# Shaping a nanobody against ribosome-binding factor A

Target, ribosome-binding factor A from Bacillota: MKKVRTDRISEEIKRELAQIVPGRIKDPRVTGLVSITAVEVTNDLSYAKVYVTRYGNQTQEEKDSLLKGLEKASGFIRGELGKNIKIRHVPQLLFTLDTSLEYGAKIDSLINKVKEPKDESNNGHSEDN

Starting nanobody: QVQLVESGGGLVQAGGSLRLSCAASGITSPLDTMGWYRQAPGKERELVAGIEVIFGRTYYADSVKGRFTISRDNAKNTVYLQMNSLKPEDTAVYYCAATLFAGAGEIYWGQGTQVTVSS

In silico complex, binder last:
């Protein structure tokens, strides 16, 4: 996070999403204790990457279901953001699971997935090319 | 279905350069990350370089830092790996890899392209 302006917008979006996502989404796939842990925005505000987590152990299928529910609700969520944040263009929301709180940790997760036993994401396929 | 097509591999003398390309097609969700892994004979596949497609942040393995540069052309869903100052230990099959937002956490792989650096 480098620019002060994008940091402030990211925090403002994060605050609003923390009220919208846990309490106002009706989709049954968005259940449990869901938290917004970080938000990153592009400099032109076209995209916002929204990191979410849900307490408890979850299968990969349950994690994917949560993300699909949030993606389906993105129009509603953007509408609610537009009511409370004074920006001309509400960014497109890209939801991802917070297996890490940082960009560097995500890349490290890719390294770990290649070298770990096949529990999640496998080694990206066991195929030879 | 996501498909990744690599090109640009070949044989080059030590100290030389190559440029790899990877074009993605069949994309139904936004691309999250793309990058290159490599696998030399008798070794495990290792991540060489990665880039966030939308946010542009990059990663490089220590062994290639300063010599390799990853870049993107988002209009073409293509990433490039510029490989300079090549060494014989860079010899490997290089595989393009990609992930999607809202995917199942799956890594999609290309077919691989051979890079051979002769001494």
């Amino acid at each position: 996070m480098k620019k002060v302006r994008t940091d402030r917008i990211s925090e403002e979006i994060k605050r609003e999403l923390a009220q919208i996502v846990p309490g106002r989404i009706k989709d049954p796939r968005v259940t449990g204790l869901v938290s917004i842990t970080a938000v990153e925005v592009t400099n032109d505000l076209s995209y916002a990457k929204v990191y979410v987590t849900r307490y408890g152990n979850q299968t990969q299928e349950e994690k994917d279901s949560l993300l699909k529910g949030l993606e389906k609700a993105s129009g509603f969520i953007r509408g609610e953001l537009g009511k409370n944040i004074k920006i001309r263009h509400v960014p497109q929301l890209l939801f991802t699971l917070d297996t890490s709180l940082e960009y560097g940790a995500k890349i490290d997760s890719l390294i770990n997935k290649v070298k770990e036993p096949k529990d999640e994401s496998n080694n990206g396929h066991s195929e030879d090319n | 279905q996501v498909q990744l097509v690599e090109s640009g591999g070949g044989l080059v003398q030590a100290g030389g350069s190559l440029r790899l390309s990877c074009a993605a097609s069949g994309i139904t969700s936004p691309l999250d990350t793309m990058g290159w892994y490599r696998q030399a004979p008798g070794k495990e596949r290792e991540l060489v370089a990665g880039i966030e497609v939308i946010f542009g942040r990059t990663y490089y393995a220590d062994s290639v830092k300063g010599r390799f540069t990853i870049s993107r052309d988002n209009a073409k869903n293509t990433v490039y790996l510029q490989m300079n100052s090549l060494k014989p230990e860079d010899t490997a099959v290089y595989y393009c890899a990609a992930t999607l937002f809202a995917g199942a956490g799956e890594i999609y792989w290309g077919q691989g392209t051979q890079v051979t650096v002769s001494s």

The binder starts across the target's strands and a helix. On the strand side, its CDR loops meet target E40, Y47, K49 and L94. Along the helix, loop and framework residues touch the target between K106 and V114.

All structures and effects of sequence changes here are computed, not measured. Each mutant is compared with its parent, the best design so far. Numbering is sequential along each chain and follows no antibody scheme.

## I54L and F55D

Would dropping I54L with F55D from the panel mean missing a better binder?

Result: No, drop it; predicted binding declines sharply.

In the parent's CDR2, I54 rests on target Y47, while F55 covers target E40, V41, T42 and K49. The mutant has no reliable pose. Trading a ring for a negative charge near target E40 is a plausible cause, though I54L may contribute.

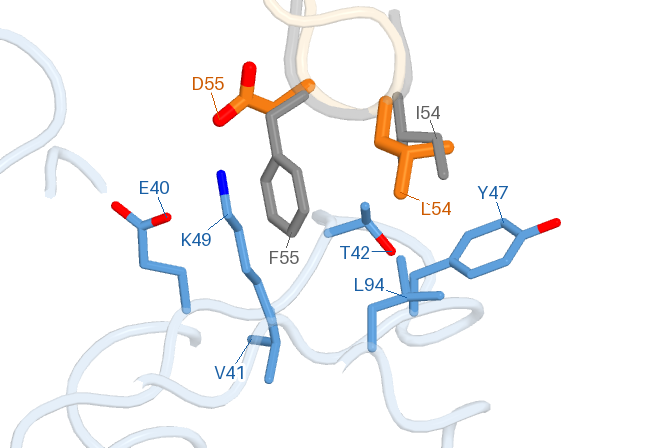
F55D and I54L on the parent's pose near target E40, Y47 and K49, with old side chains gray, new ones orange and target residues blue. The close-ups each come from a single predicted structure, whose polar contacts are dashed; the text counts only contacts that most of the models share.

## F55L and G103R

Which way does affinity move with F55L and G103R?

Result: Hardly anywhere, in the prediction, so the parent stays.

Binder L55 still meets target E40 and K49 but gives up V41 and T42. In CDR3, R103 forms a salt bridge with target D64 while approaching the like-charged K68. The pose shifts, and binder D32 loses its bridge to target K106. Gains and losses may cancel.

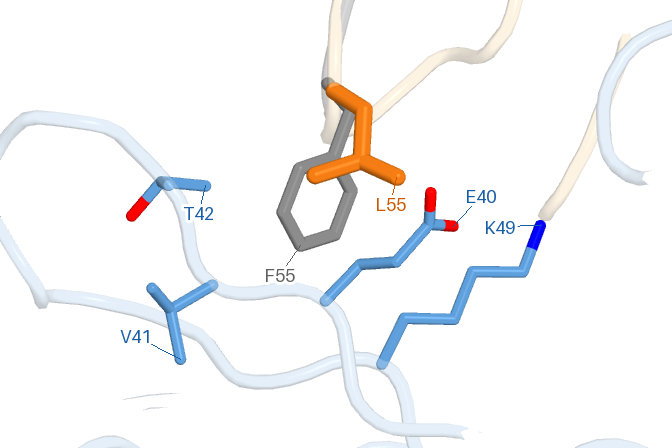
F55L near target E40, V41, T42 and K49, with the parent laid onto the new pose.

## F55K and Y59F

May I ask whether F55K with Y59F is bad news for binding?

Result: Yes, it is predicted to be very bad news, and neither is kept.

The mutant cannot be placed with confidence. Lysine would put a positive charge where binder F55 lay against target K49. Y59F removes only a hydroxyl from the CDR2 ring touching target I107, so F55K seems the likelier cause.

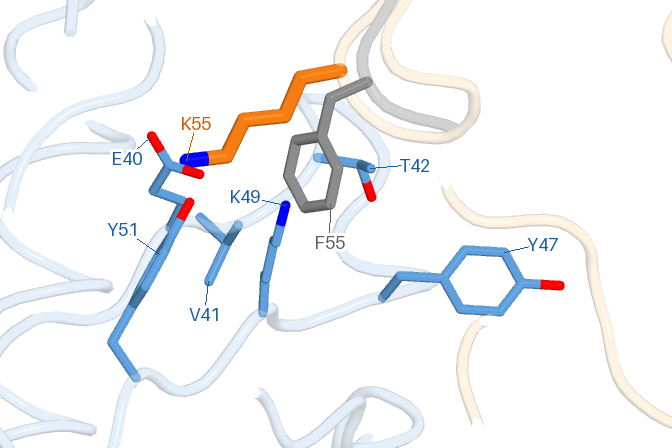
F55K on the parent's pose, beside target E40, Y47 and K49.

## R57Y and T58P

Can R57Y with T58P be regarded as beneficial for engaging the target?

Result: No, the pair is computed to be strongly detrimental and is discarded.

The parent's R57 pairs with target E40, while its T58 makes no lasting contact. Tyrosine cannot supply that salt bridge, and proline may distort the CDR2 backbone. Either could explain why no dependable pose emerges.

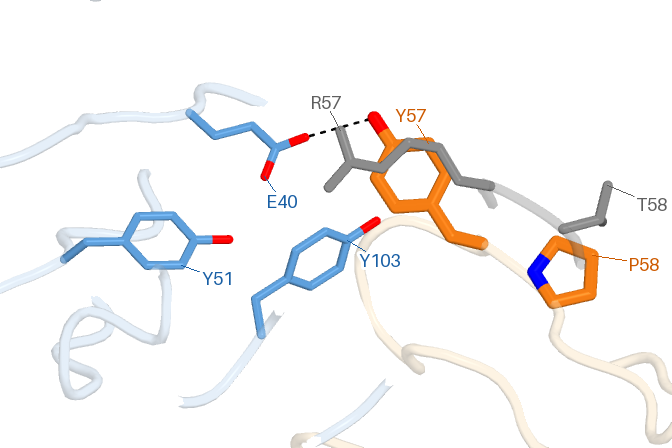
R57Y and T58P with target E40, Y51 and Y103.

## R57K and Y59R

Do R57K and Y59R leave affinity intact?

Result: Yes, predicted affinity is about the same, and the parent is retained.

Binder K57 preserves the bridge to target E40, suggesting that either positive side chain can serve. Binder R59 gives up tyrosine's contact with target I107 and only grazes D108. The shifted pose also separates binder D32 from target K106 and binder Y37 from target V114, at little apparent net cost.

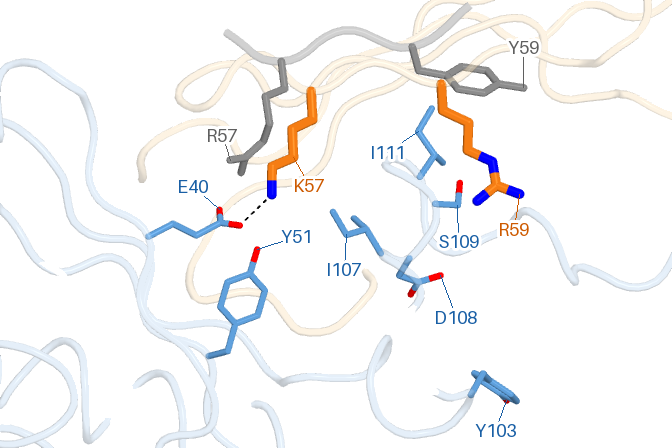
R57K and Y59R with target E40, I107 and D108.

## D32W and F55V

If I drop D32W with F55V, do I miss a better binder?

Result: No, drop it; modelled binding falls steeply.

In CDR1, the parent's D32 bridges to target K49 and K106. Tryptophan replaces that charge with bulk, while valine offers less reach than binder F55. No convincing pose remains, and both replacements may be responsible.

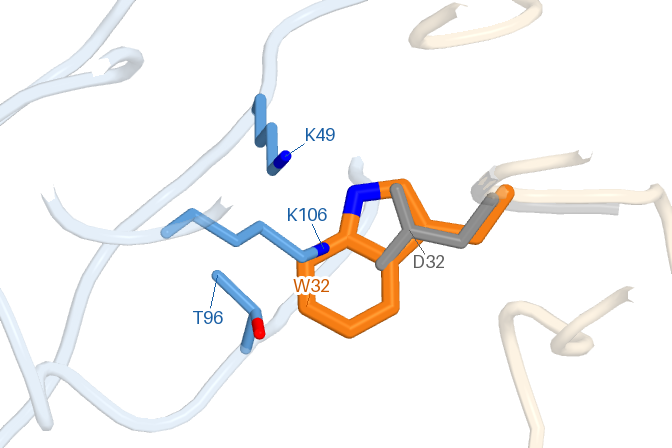
D32W on the parent's pose, near target K49, T96 and K106.

## E52A and E106T

In which direction do E52A and E106T move affinity?

Result: Downward, by prediction, so the parent stands.

Alanine removes the salt bridge from CDR2's E52 to target K49, and the mutant's placement is uncertain. Binder E106, in CDR3, has no steady partner on the target, so the lost bridge is the simpler explanation, though an unproven one.

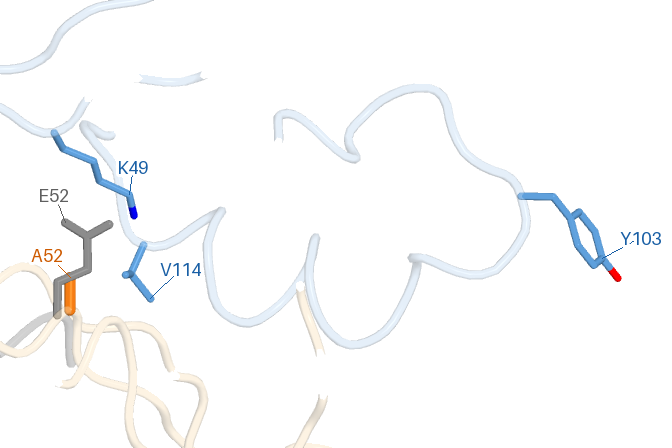
E52A with target K49, Y103 and V114.

## G50L and F55Y

Is G50L with F55Y bad news for binding?

Result: Yes, expected binding is weaker, and the pair is set aside.

The parent's G50, in CDR2, makes no consistent target contact, but leucine there could crowd its neighbours. Tyrosine adds a hydroxyl that may fit poorly where binder F55 lies on the target. Without a trustworthy pose, the cause stays open.

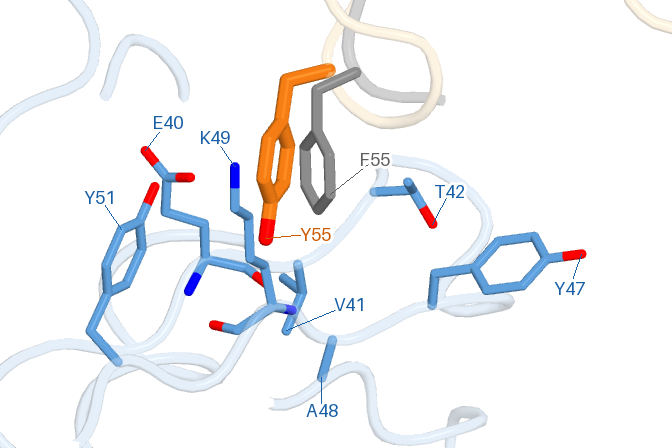
F55Y on the parent's pose, near target E40, T42 and K49.

## D32N and F55N

Can D32N and F55N be counted as beneficial?

Result: No, they are predicted to be highly detrimental and go no further.

Asparagine keeps roughly the shape of binder D32 but lacks the charge that pairs with target K49 and K106. At binder position 55, it puts a small polar group in place of a broad hydrophobic face. Either loss could account for the unsettled pose.

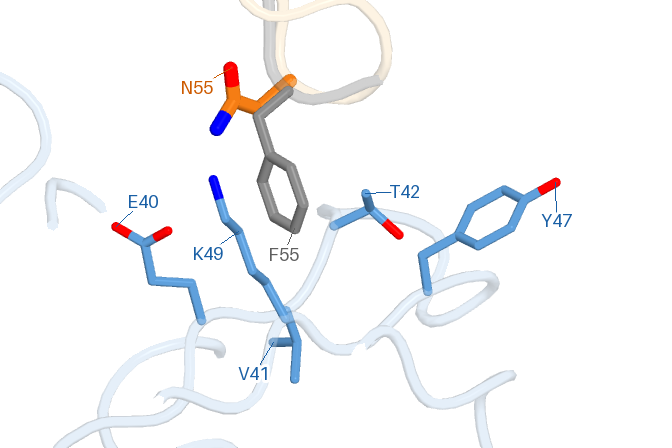
F55N on the parent's pose, beside target E40, V41, T42 and K49.

## T33N and F101L

Does affinity remain intact with T33N and F101L?

Result: No, computed affinity drops a long way, and the parent stays.

CDR1's T33 leans on target K106, and CDR3's F101 lies against target K49 and L94. The mutant finds no reliable position. Leucine may cover this strand surface less well than a flat ring, but T33N cannot be excluded.

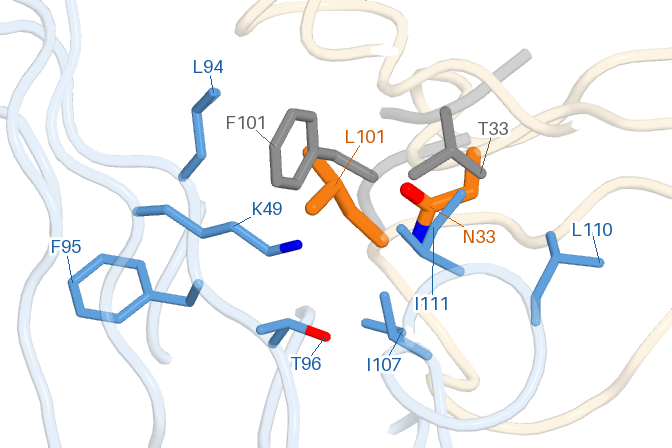
F101L and T33N with target K49, L94 and T96.

## A104L and G105L

Would leaving out A104L with G105L mean missing a better binder?

Result: Yes, keep it; it is predicted to bind far better and becomes the parent.

These small CDR3 residues previously only skimmed the target. Now L104 nestles against target K63, D64, L67 and L97, with a backbone hydrogen bond to D64. Binder L105 meets target Q60, E61 and D64.

The leucines probably help by burying helix surface, since even charged residues offer nonpolar stems to pack against. As the pose shifts, binder A102 reaches target K68 and binder Y37 leaves target V114.

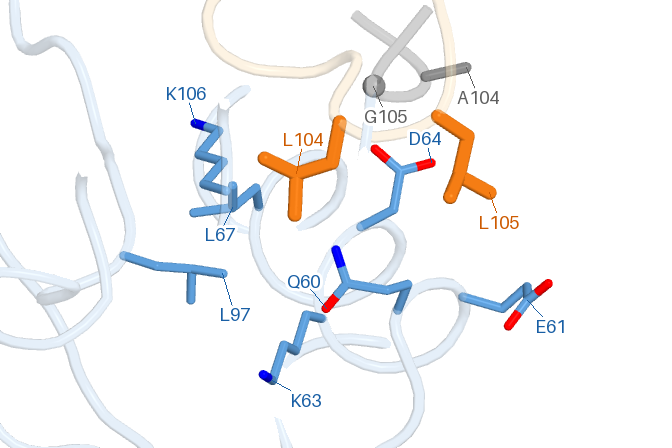
A104L and G105L near target Q60, K63, D64 and L67, with the previous parent laid onto the new pose.

## Y59I and G103N

Where does affinity go with Y59I and G103N?

Result: Upward, in the prediction, and this mutant becomes the parent.

Binder Y59 rests on target Y103 in the outgoing parent, whereas I59 meets target I107. Binder N103 only brushes target D64 and K68. The pose moves, giving binder A102 a backbone hydrogen bond to target K68. The gain may reflect this reseating, and neither replacement can take sole credit.

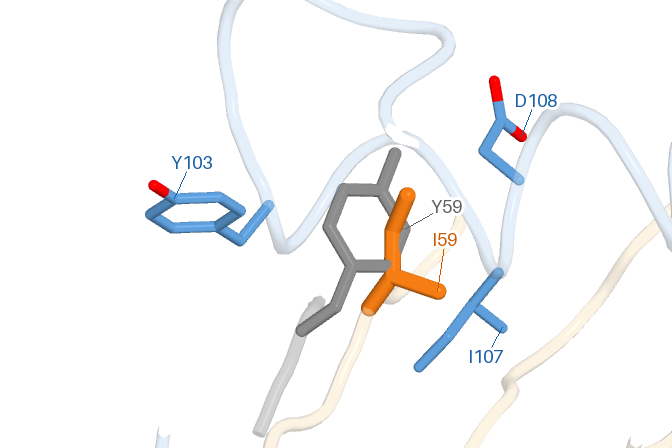
Y59I with target Y103, I107 and D108.

## T99H and E106L

Might I ask whether T99H with E106L is bad news for binding?

Result: Yes, predicted binding is much weaker, so neither is carried forward.

In CDR3, H99 loses threonine's faint contact with target L110, and L106 merely grazes target H125. The pose shifts and binder A102 loses its hydrogen bond to target K68. These modest changes do not fully explain so large a decline.

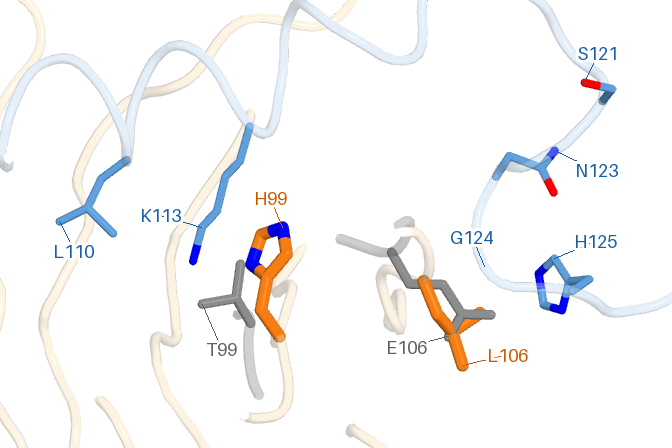
E106L and T99H with target L110, K113 and H125.

## G50D and A102Y

Are G50D and A102Y beneficial for engaging the target?

Result: Yes, they are modelled as beneficial, and both enter the parent.

Binder Y102 keeps alanine's contacts with target L67 and E71 and extends to F95. A hydrogen bond to the backbone of target F95 replaces the one to K68. In the adjusted pose, binder F101 also reaches target T96. Binder D50 scarcely touches target Y103, so A102Y is the likelier contributor, though it is not tested alone.

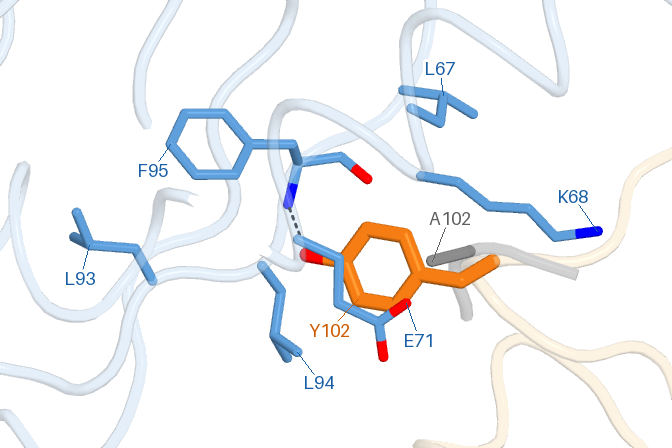
A102Y with target L67, K68, E71 and F95.

## I59V and Y102W

Do I59V and Y102W leave affinity intact?

Result: No, predicted affinity drops sharply, and the parent is kept.

Binder W102 retains target E71 but loses L67, F95 and the hydrogen bond, while binder L104 loses its packing against target D64. Binder V59 adds target I107 to the Y103 contact that I59 makes in this parent, and binder D32 regains a bridge to target K49. The losses cluster in CDR3, suggesting that tryptophan fits poorly between helix and strand.

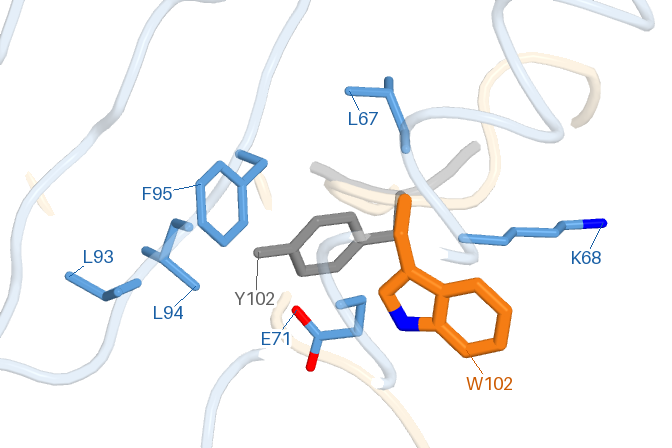
Y102W with target L67, E71 and F95.

## The final design

The best design carries G50D, Y59I, A102Y, G103N, A104L and G105L. It has a confidently modelled interface and is predicted to bind far better than the start.

Final sequence: QVQLVESGGGLVQAGGSLRLSCAASGITSPLDTMGWYRQAPGKERELVADIEVIFGRTIYADSVKGRFTISRDNAKNTVYLQMNSLKPEDTAVYYCAATLFYNLLEIYWGQGTQVTVSS

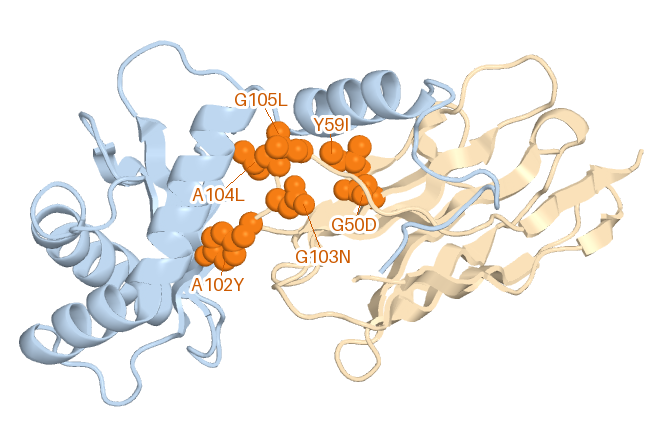
The whole final complex, with the target pale blue, the binder pale orange and side chains that differ from the start as orange spheres.

## What this target wants from a binder

The predictions favor a CDR3 that spans the target's strands and its Q60–E71 helix. Binder F101 lies on the strands, L104 and L105 supply hydrophobic bulk against the helix, and Y102 reaches both while hydrogen bonding to the backbone of target F95.

They also favor complementary charges: acidic binder residues at 32 and 52 for target K106 and K49, and arginine or lysine at 57 for target E40. Binder position 55 appears to need a sizeable hydrophobic side chain, either phenylalanine or, at least alongside G103R, leucine. Isoleucine suits binder position 59, beside target Y103.

Replacements always come in pairs here, so individual preferences remain inferences. With that caution, the predictions argue against charged, polar or short side chains at binder position 55, neutralizing 32, 52 or 57, shrinking F101, and enlarging Y102 to tryptophan.